# Design review: a minibinder for archaeal translation initiation factor 1A

The target is translation initiation factor 1A from a Thermoprotei archaeon. Its site combines an N-terminal loop, a turn between two strands and a helical stretch near the C-terminus.

Target sequence: MVKQVPEEEKQELRLPSEWEVVGVVTKLLGYDRLEVKCADGHTRIARIPGRFKKKVWFREGDIVLVAPWDFQAKSKADVVWRYSRDEVRELDKMGMLKFLETR

Starting binder, 94 residues: SGNYSEEEREFLEMQVSIAKNAKKYPLVIKYYARAGEFVKERLKEIGASEEIIALQEEGASMAKKFEKLSEKEKKEFYKNAKKLIKAIKKELAQ

Here is the predicted structure of the unmutated complex.
């Protein structure tokens, strides 16, 4: 993967495509796995692909974009993006983070 | 009408929140264009009414061609978003 380079110009906000959903990291599971509560109501175990390893550190509370697998789409996904603080603010303004208002 | 689980209600509430912001934040229109099939399939999965699904489908269709819409047609997009909000709130109030 040619990766995002964080230091240049403004980036267009990565929006979910038809195969992607926004979520929040609720638990670090080890072995490149995250538990992610997703905006569609499903909680998934998301795999961290190799292109993120050693370059992105995930933490509980991070807002991520995941792509559910074709098989077990309700429980399994790949991480495709980690949103920056500025990007999270834009998602919030759009109303995309309403699901975080659970108790 | 729906007997929605907490997670299903959260999803519907999110759709209301997004729709409310469509005029203020043009990125919402782009979201509808890109994510319309995902949202439709989730609405079907949770048993949302045919009215809600149809309004969502129509909104996504208009969003995909939004830049080519006349001003009258853009007004119909926003009217559709308001109808979607109303339809979802009606089902959540049951």
């Amino acid at each position: 993967m040619v990766k995002q380079v964080p230091e240049e110009e403004k980036q267009e906000l990565r929006l979910p495509s038809e195969w992607e959903v926004v979520g929040v990291v609720t638990k670090l599971l080890g072995y490149d796995r995250l538990e992610v509560k997703c905006a569609d109501g499903h909680t998934r175990i998301a795999r961290i692909p190799g292109r993120f390893k050693k370059k992105v550190w995930f933490r509980e509370g991070d807002i991520v974009l995941v792509a559910p697998w074709d098989f077990q789409a309700k429980s399994k996904a790949d991480v495709v993006w980690r949103y920056s603080r500025d990007e999270v603010r834009e998602l919030d303004k759009m109303g995309m983070l309403k699901f975080l208002e659970t108790r | 009408s729906g007997n929605y689980s907490e997670e299903e209600r959260e999803f519907l509430e999110m759709q209301v929140s997004i729709a409310k912001n469509a005029k203020k934040y043009p990125l919402v229109i782009k979201y509808y264009a890109r994510a319309g099939e995902f949202v439709k399939e989730r609405l079907k999965e949770i048993g949302a009414s045919e009215e809600i699904i149809a309004l969502q489908e129509e909104g996504a269709s208009m969003a995909k061609k939004f830049e080519k819409l006349s001003e009258k047609e853009k007004k119909e997009f926003y009217k559709n978003a308001k109808k979607l909000i109303k339809a979802i709130k009606k089902e959540l109030a049951q």

Binder helix 1 lies mainly along target Met94 to Lys98, while helix 2 runs from target Met94 past Leu15 and Glu18 to Asp40. Every structure and binding outcome here is computed rather than measured. Each design is compared with the template, the best design up to that point.

## Helix 2 and the acidic loops

The first design, K30Y, gives a predicted loss. Binder Lys30 forms a salt bridge with target Glu12 and rests against Leu15, whereas the tyrosine variant cannot be placed reliably. Tyrosine offers nonpolar surface but no positive charge, so the missing ion pair is a likely cause.

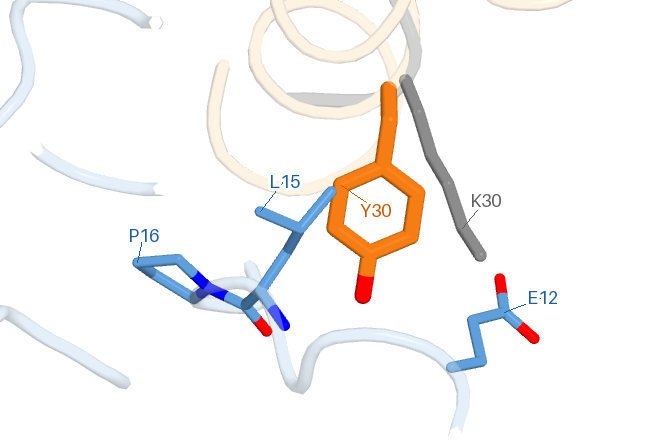
K30Y on the template's pose near target Glu12, Leu15 and Pro16, with the old side chain gray, the new one orange and target residues blue. Throughout, dashed lines are the polar contacts of just the one model drawn; the description keeps to bonds found in a majority of the models.

Combining E7Q with K30L is inferior by the score. The mutations alter binder Glu7, which touches target Gly41, and again remove the charge facing Glu12. No dependable pose emerges, which fits a need for Lys30, though E7Q may contribute.

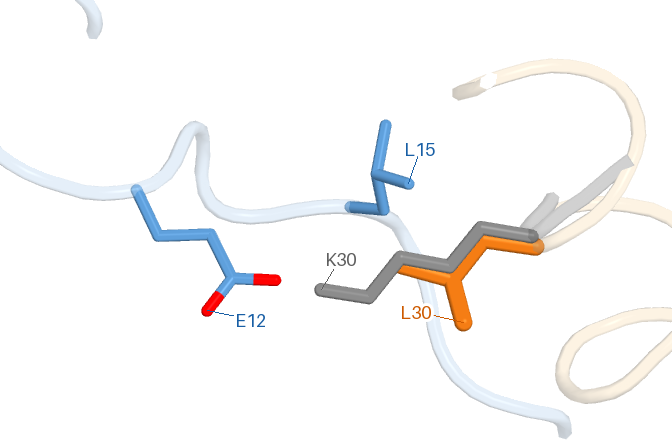
K30L on the template's pose, beside target Glu12 and Leu15.

With R42D, predicted affinity decreases. Binder Arg42 hydrogen-bonds to target His42 and the backbone of Asp40. The variant's placement is uncertain, but aspartate is probably too short for these bonds and brings negative charge to an acidic turn.

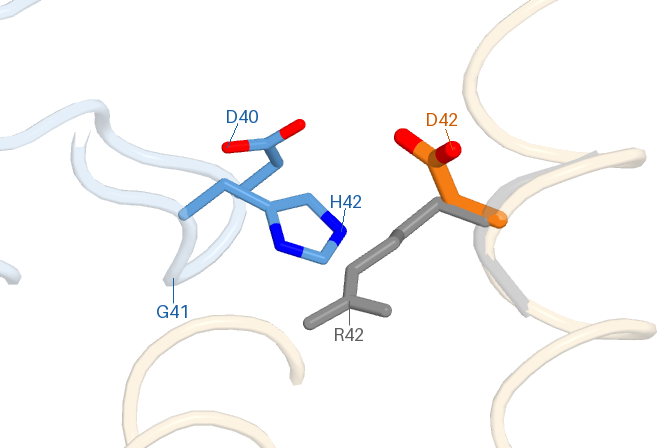
R42D on the template's pose, beside target Asp40, Gly41 and His42.

E10G and F38R together bring a predicted gain and enter the template. Binder Phe38 lies against target Glu18, Val21 and Asp40; arginine keeps the Glu18 contact and forms a salt bridge with Asp40, despite target Arg44 nearby. Binder Gly10 gives up a salt bridge to target Lys37 and only grazes Phe99. A cation plausibly suits this acidic patch better than an aromatic ring, but neither mutation is tested alone.

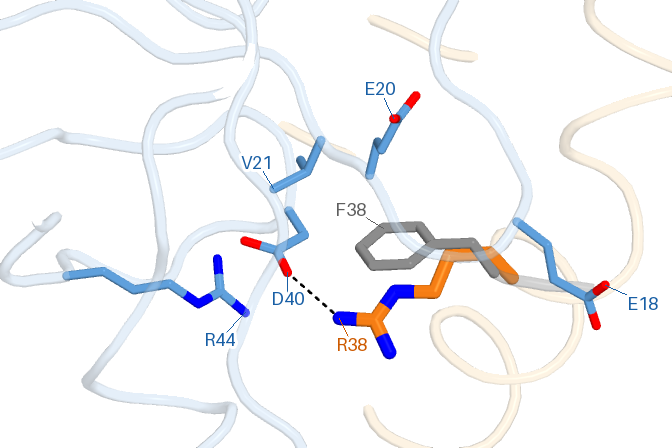
F38R among target Glu18, Val21, Asp40 and Arg44.

## The C-terminal stretch and the N-terminal loop

Predicted affinity increases with M14N, which is carried forward. Binder Met14 sits against target Ala39, Met96, Lys98 and Phe99. Asparagine loses Ala39 but hydrogen-bonds to the backbone of the other three, and binder Ser17 gains a bond to the backbone of target Gly95. The small amide appears to satisfy exposed main-chain groups that methionine can only cover.

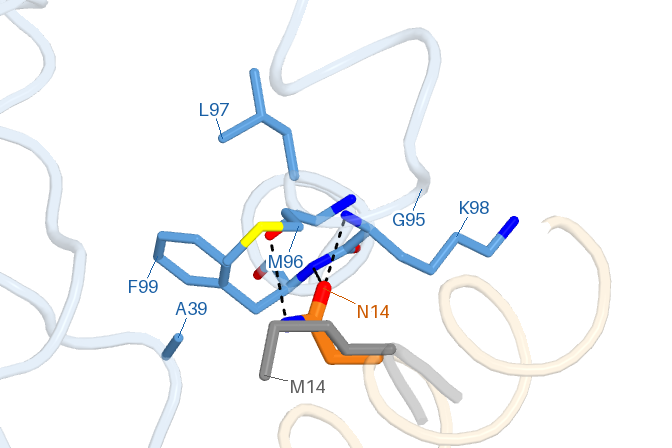
M14N beside target Ala39 and Gly95 to Phe99.

A35K produces a large predicted loss. Neither side chain at binder position 35 holds a steady target contact, yet the pose changes. A long, charged residue may not fit where alanine does, though the contacts do not establish this.

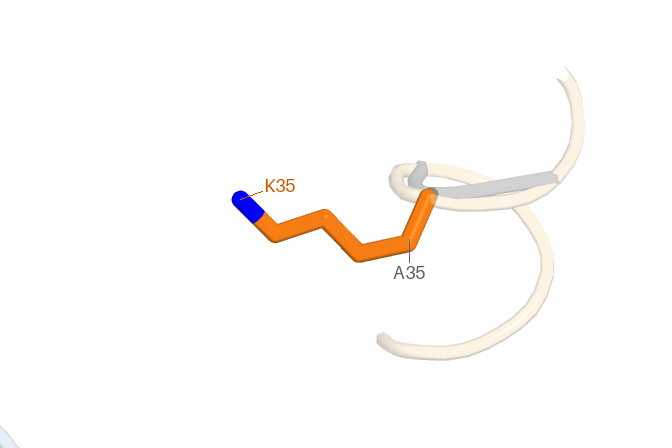
A35K, with the old binder laid onto the new pose and no target residue close enough to draw.

The design carrying R34P and E37A is far inferior by the score. Binder Arg34 hydrogen-bonds to the backbone of target Leu15, while binder Glu37 only brushes target Glu18. The variant has no trustworthy pose. Proline removes the arginine side chain and probably distorts helix 2, although its effect cannot be separated from that of E37A.

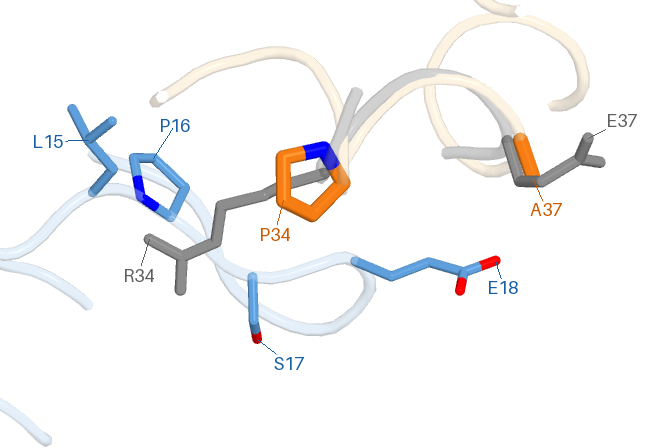
R34P and E37A on the template's pose, along target Leu15 to Glu18.

With I18F, predicted affinity decreases sharply. Both binder side chains contact target Met96, and binder Arg38 even gains backbone bonds to target Glu18 and Glu20. The contacts leave the loss unexplained; the ring may be too bulky.

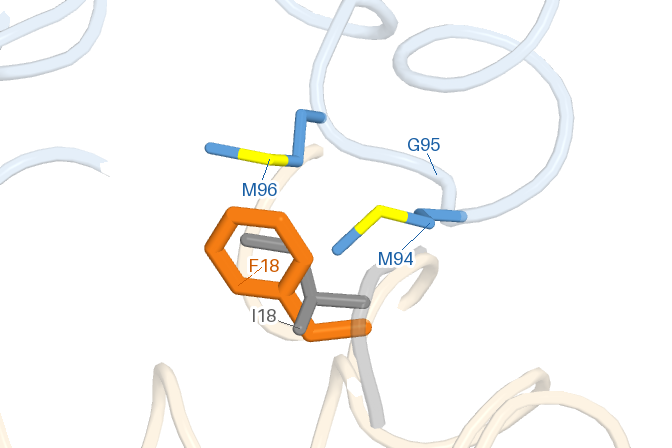
I18F beside target Met94, Gly95 and Met96.

N14G leads to a large predicted loss. Glycine lacks the amide with which binder Asn14 can engage the backbone of target Met96, Lys98 and Phe99, and the complex becomes uncertain. This suggests that asparagine offers more than being smaller than methionine.

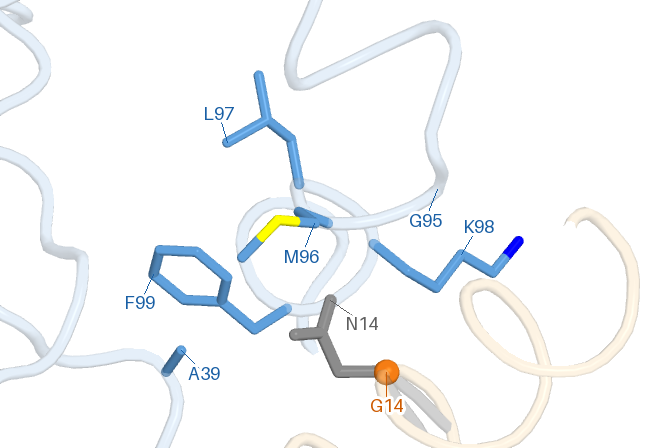
N14G on the template's pose, near target Met96, Lys98 and Phe99.

V28K is far inferior by the score. Binder Val28 makes a hydrophobic contact with target Met94, and the lysine variant finds no reliable placement. Burying a charge against methionine is probably costly.

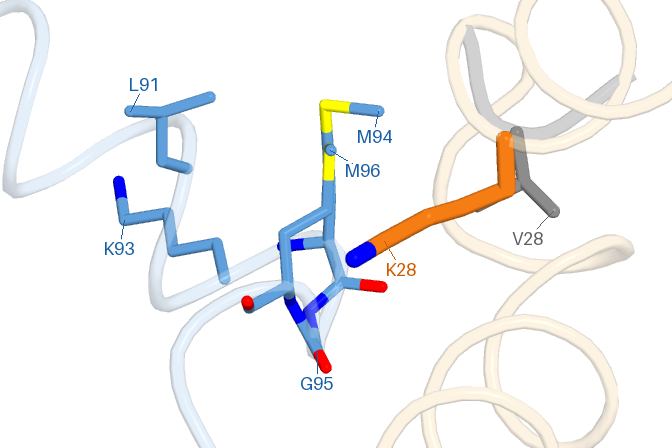
V28K on the template's pose, near target Lys93, Met94 and Met96.

Pairing N14V with V28D greatly decreases predicted affinity. In the binder, valine cannot reproduce the side-chain hydrogen bonds of Asn14, and aspartate puts a charge where Val28 meets target Met94. Either could explain the unresolved pose.

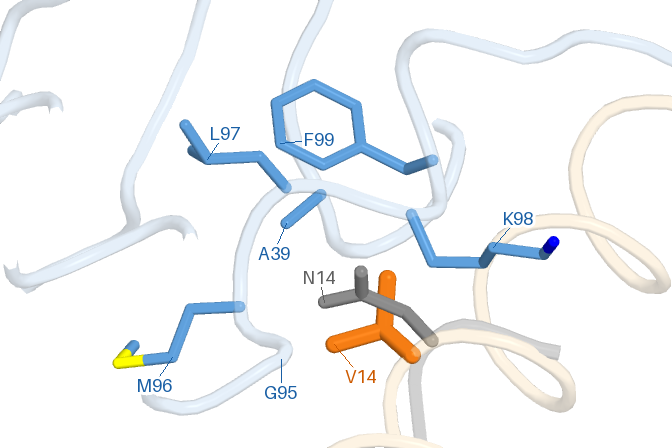
N14V on the template's pose, near target Met96, Lys98 and Phe99.

S17E with N21Q gives a large predicted loss. Binder Gln21 still touches target Met94, but binder Glu17 loses serine's bond to target Gly95, keeping only the Lys98 contact. Binder Asn14 also lets go of target Phe99, so the longer side chains may disturb the close fit of helix 1.

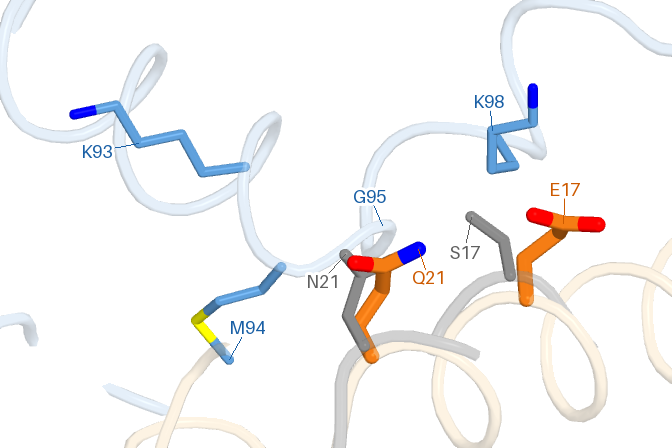
S17E and N21Q beside target Met94, Gly95 and Lys98.

On its own, N21V is far inferior by the score. Binder Asn21 rests on target Met94, and the variant cannot be positioned with confidence. That contact does not explain why a nonpolar residue fares poorly; valine's branched shape may suit the helix less well.

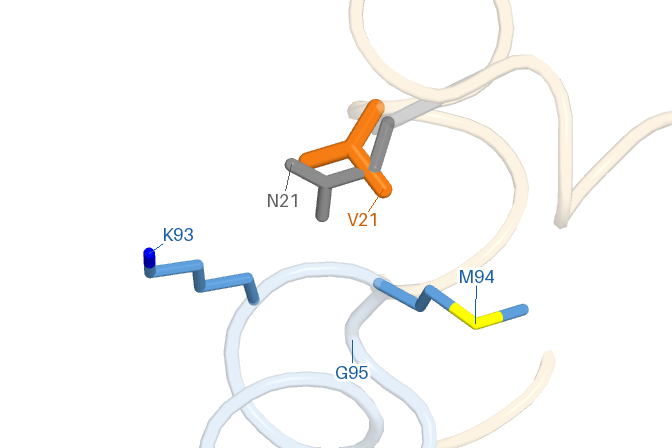
N21V on the template's pose, near target Lys93, Met94 and Gly95.

## The outer helices and the contact face

E58K, in helix 3, yields a predicted gain and joins the template. Neither residue contacts the target steadily, but binder Arg38 gains a backbone bond to target Glu18 and a contact with Pro68. The effect seems indirect, perhaps through a better overall charge match with the acidic loops.

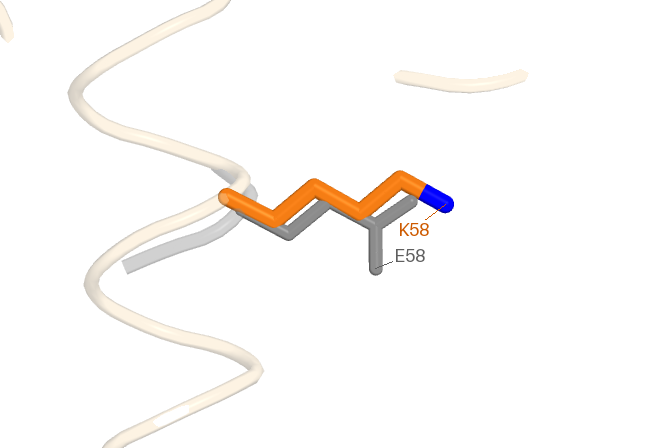
E58K, with no target residue close enough to draw.

When F11M accompanies S17V, predicted affinity decreases steeply. Binder Phe11 lies against target Asp40, and binder Ser17 bonds to the backbone of target Gly95. The variant's pose is unreliable. Loss of the serine hydroxyl is a plausible cause, but so is loss of the ring.

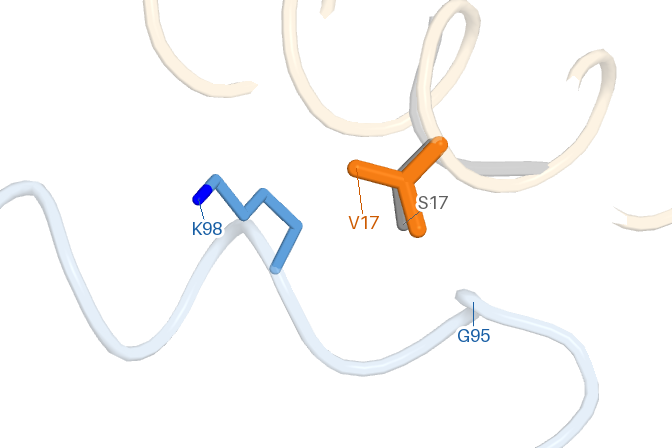
S17V on the template's pose, beside target Gly95 and Lys98.

The design with E37K and K75E is superior by the score and becomes the template. Binder Glu37 sits close to the like charge of target Glu18, which lysine only skims. Binder position 75, in helix 4, has no lasting target contact either way. Relief of repulsion is a reasonable inference, though the mutations are not separated.

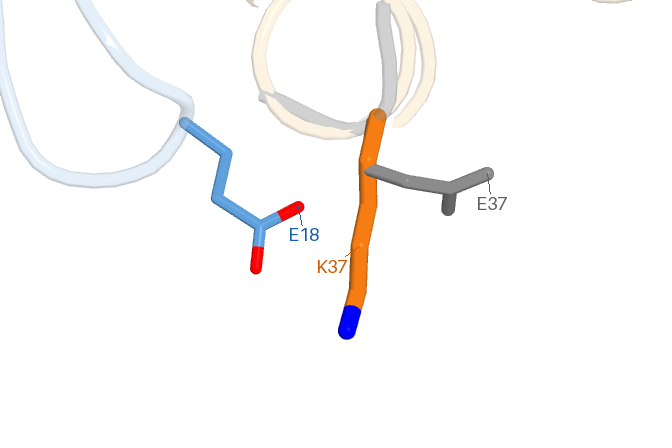
E37K beside target Glu18.

S17G combined with A35K results in a large predicted loss. Binder Gly17 loses the bond to target Gly95, and binder Lys35 lacks alanine's light touch on target Pro16. Binder Leu27 also leaves target Met94. Since A35K is already harmful alone in an earlier template, the share due to glycine is unclear.

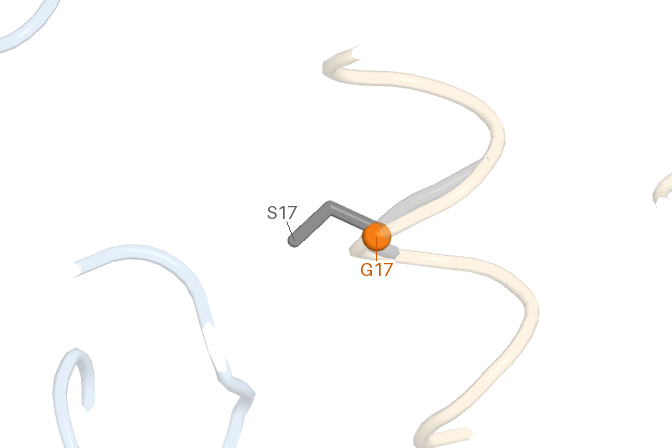
S17G, with the old binder laid onto the new pose and no target residue close enough to draw.

## The whole interface

The best design carries E10G, M14N, E37K, F38R, E58K and K75E. It is far superior to the start by the score, and its interface is predicted with confidence.

Final sequence: SGNYSEEERGFLENQVSIAKNAKKYPLVIKYYARAGKRVKERLKEIGASEEIIALQEKGASMAKKFEKLSEKEKEEFYKNAKKLIKAIKKELAQ

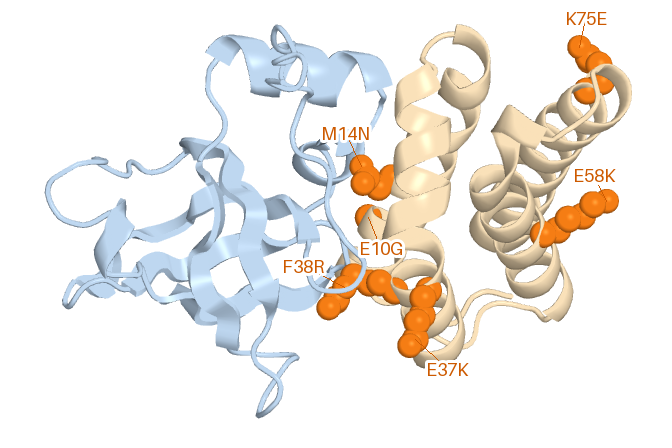
The final complex, with the target pale blue, the binder pale orange and side chains that differ from the start as orange spheres.

On binder helix 1, the predictions favor small polar residues that bond to the target backbone: Asn14 for Met96, Lys98 and Phe99, and probably Ser17 for Gly95. Around target Met94 and Met96, they favor keeping binder Ile18, Asn21 and Val28. Binder Leu27 and Tyr31 also cover these methionines but are untested.

On helix 2, they favor long, positive side chains: binder Lys30 for target Glu12, Arg34 for the target's Leu15 backbone, Arg38 for its Glu18, and Arg42 for its Asp40 turn. Lysines at binder positions 37 and 58 fit the same trend. The binder changes to avoid, by these predictions, are charge at 28, lysine at 35, an aromatic ring at 18, an acid at 42, probably proline within helix 2, and anything that removes the hydrogen bonds at 14 and 17.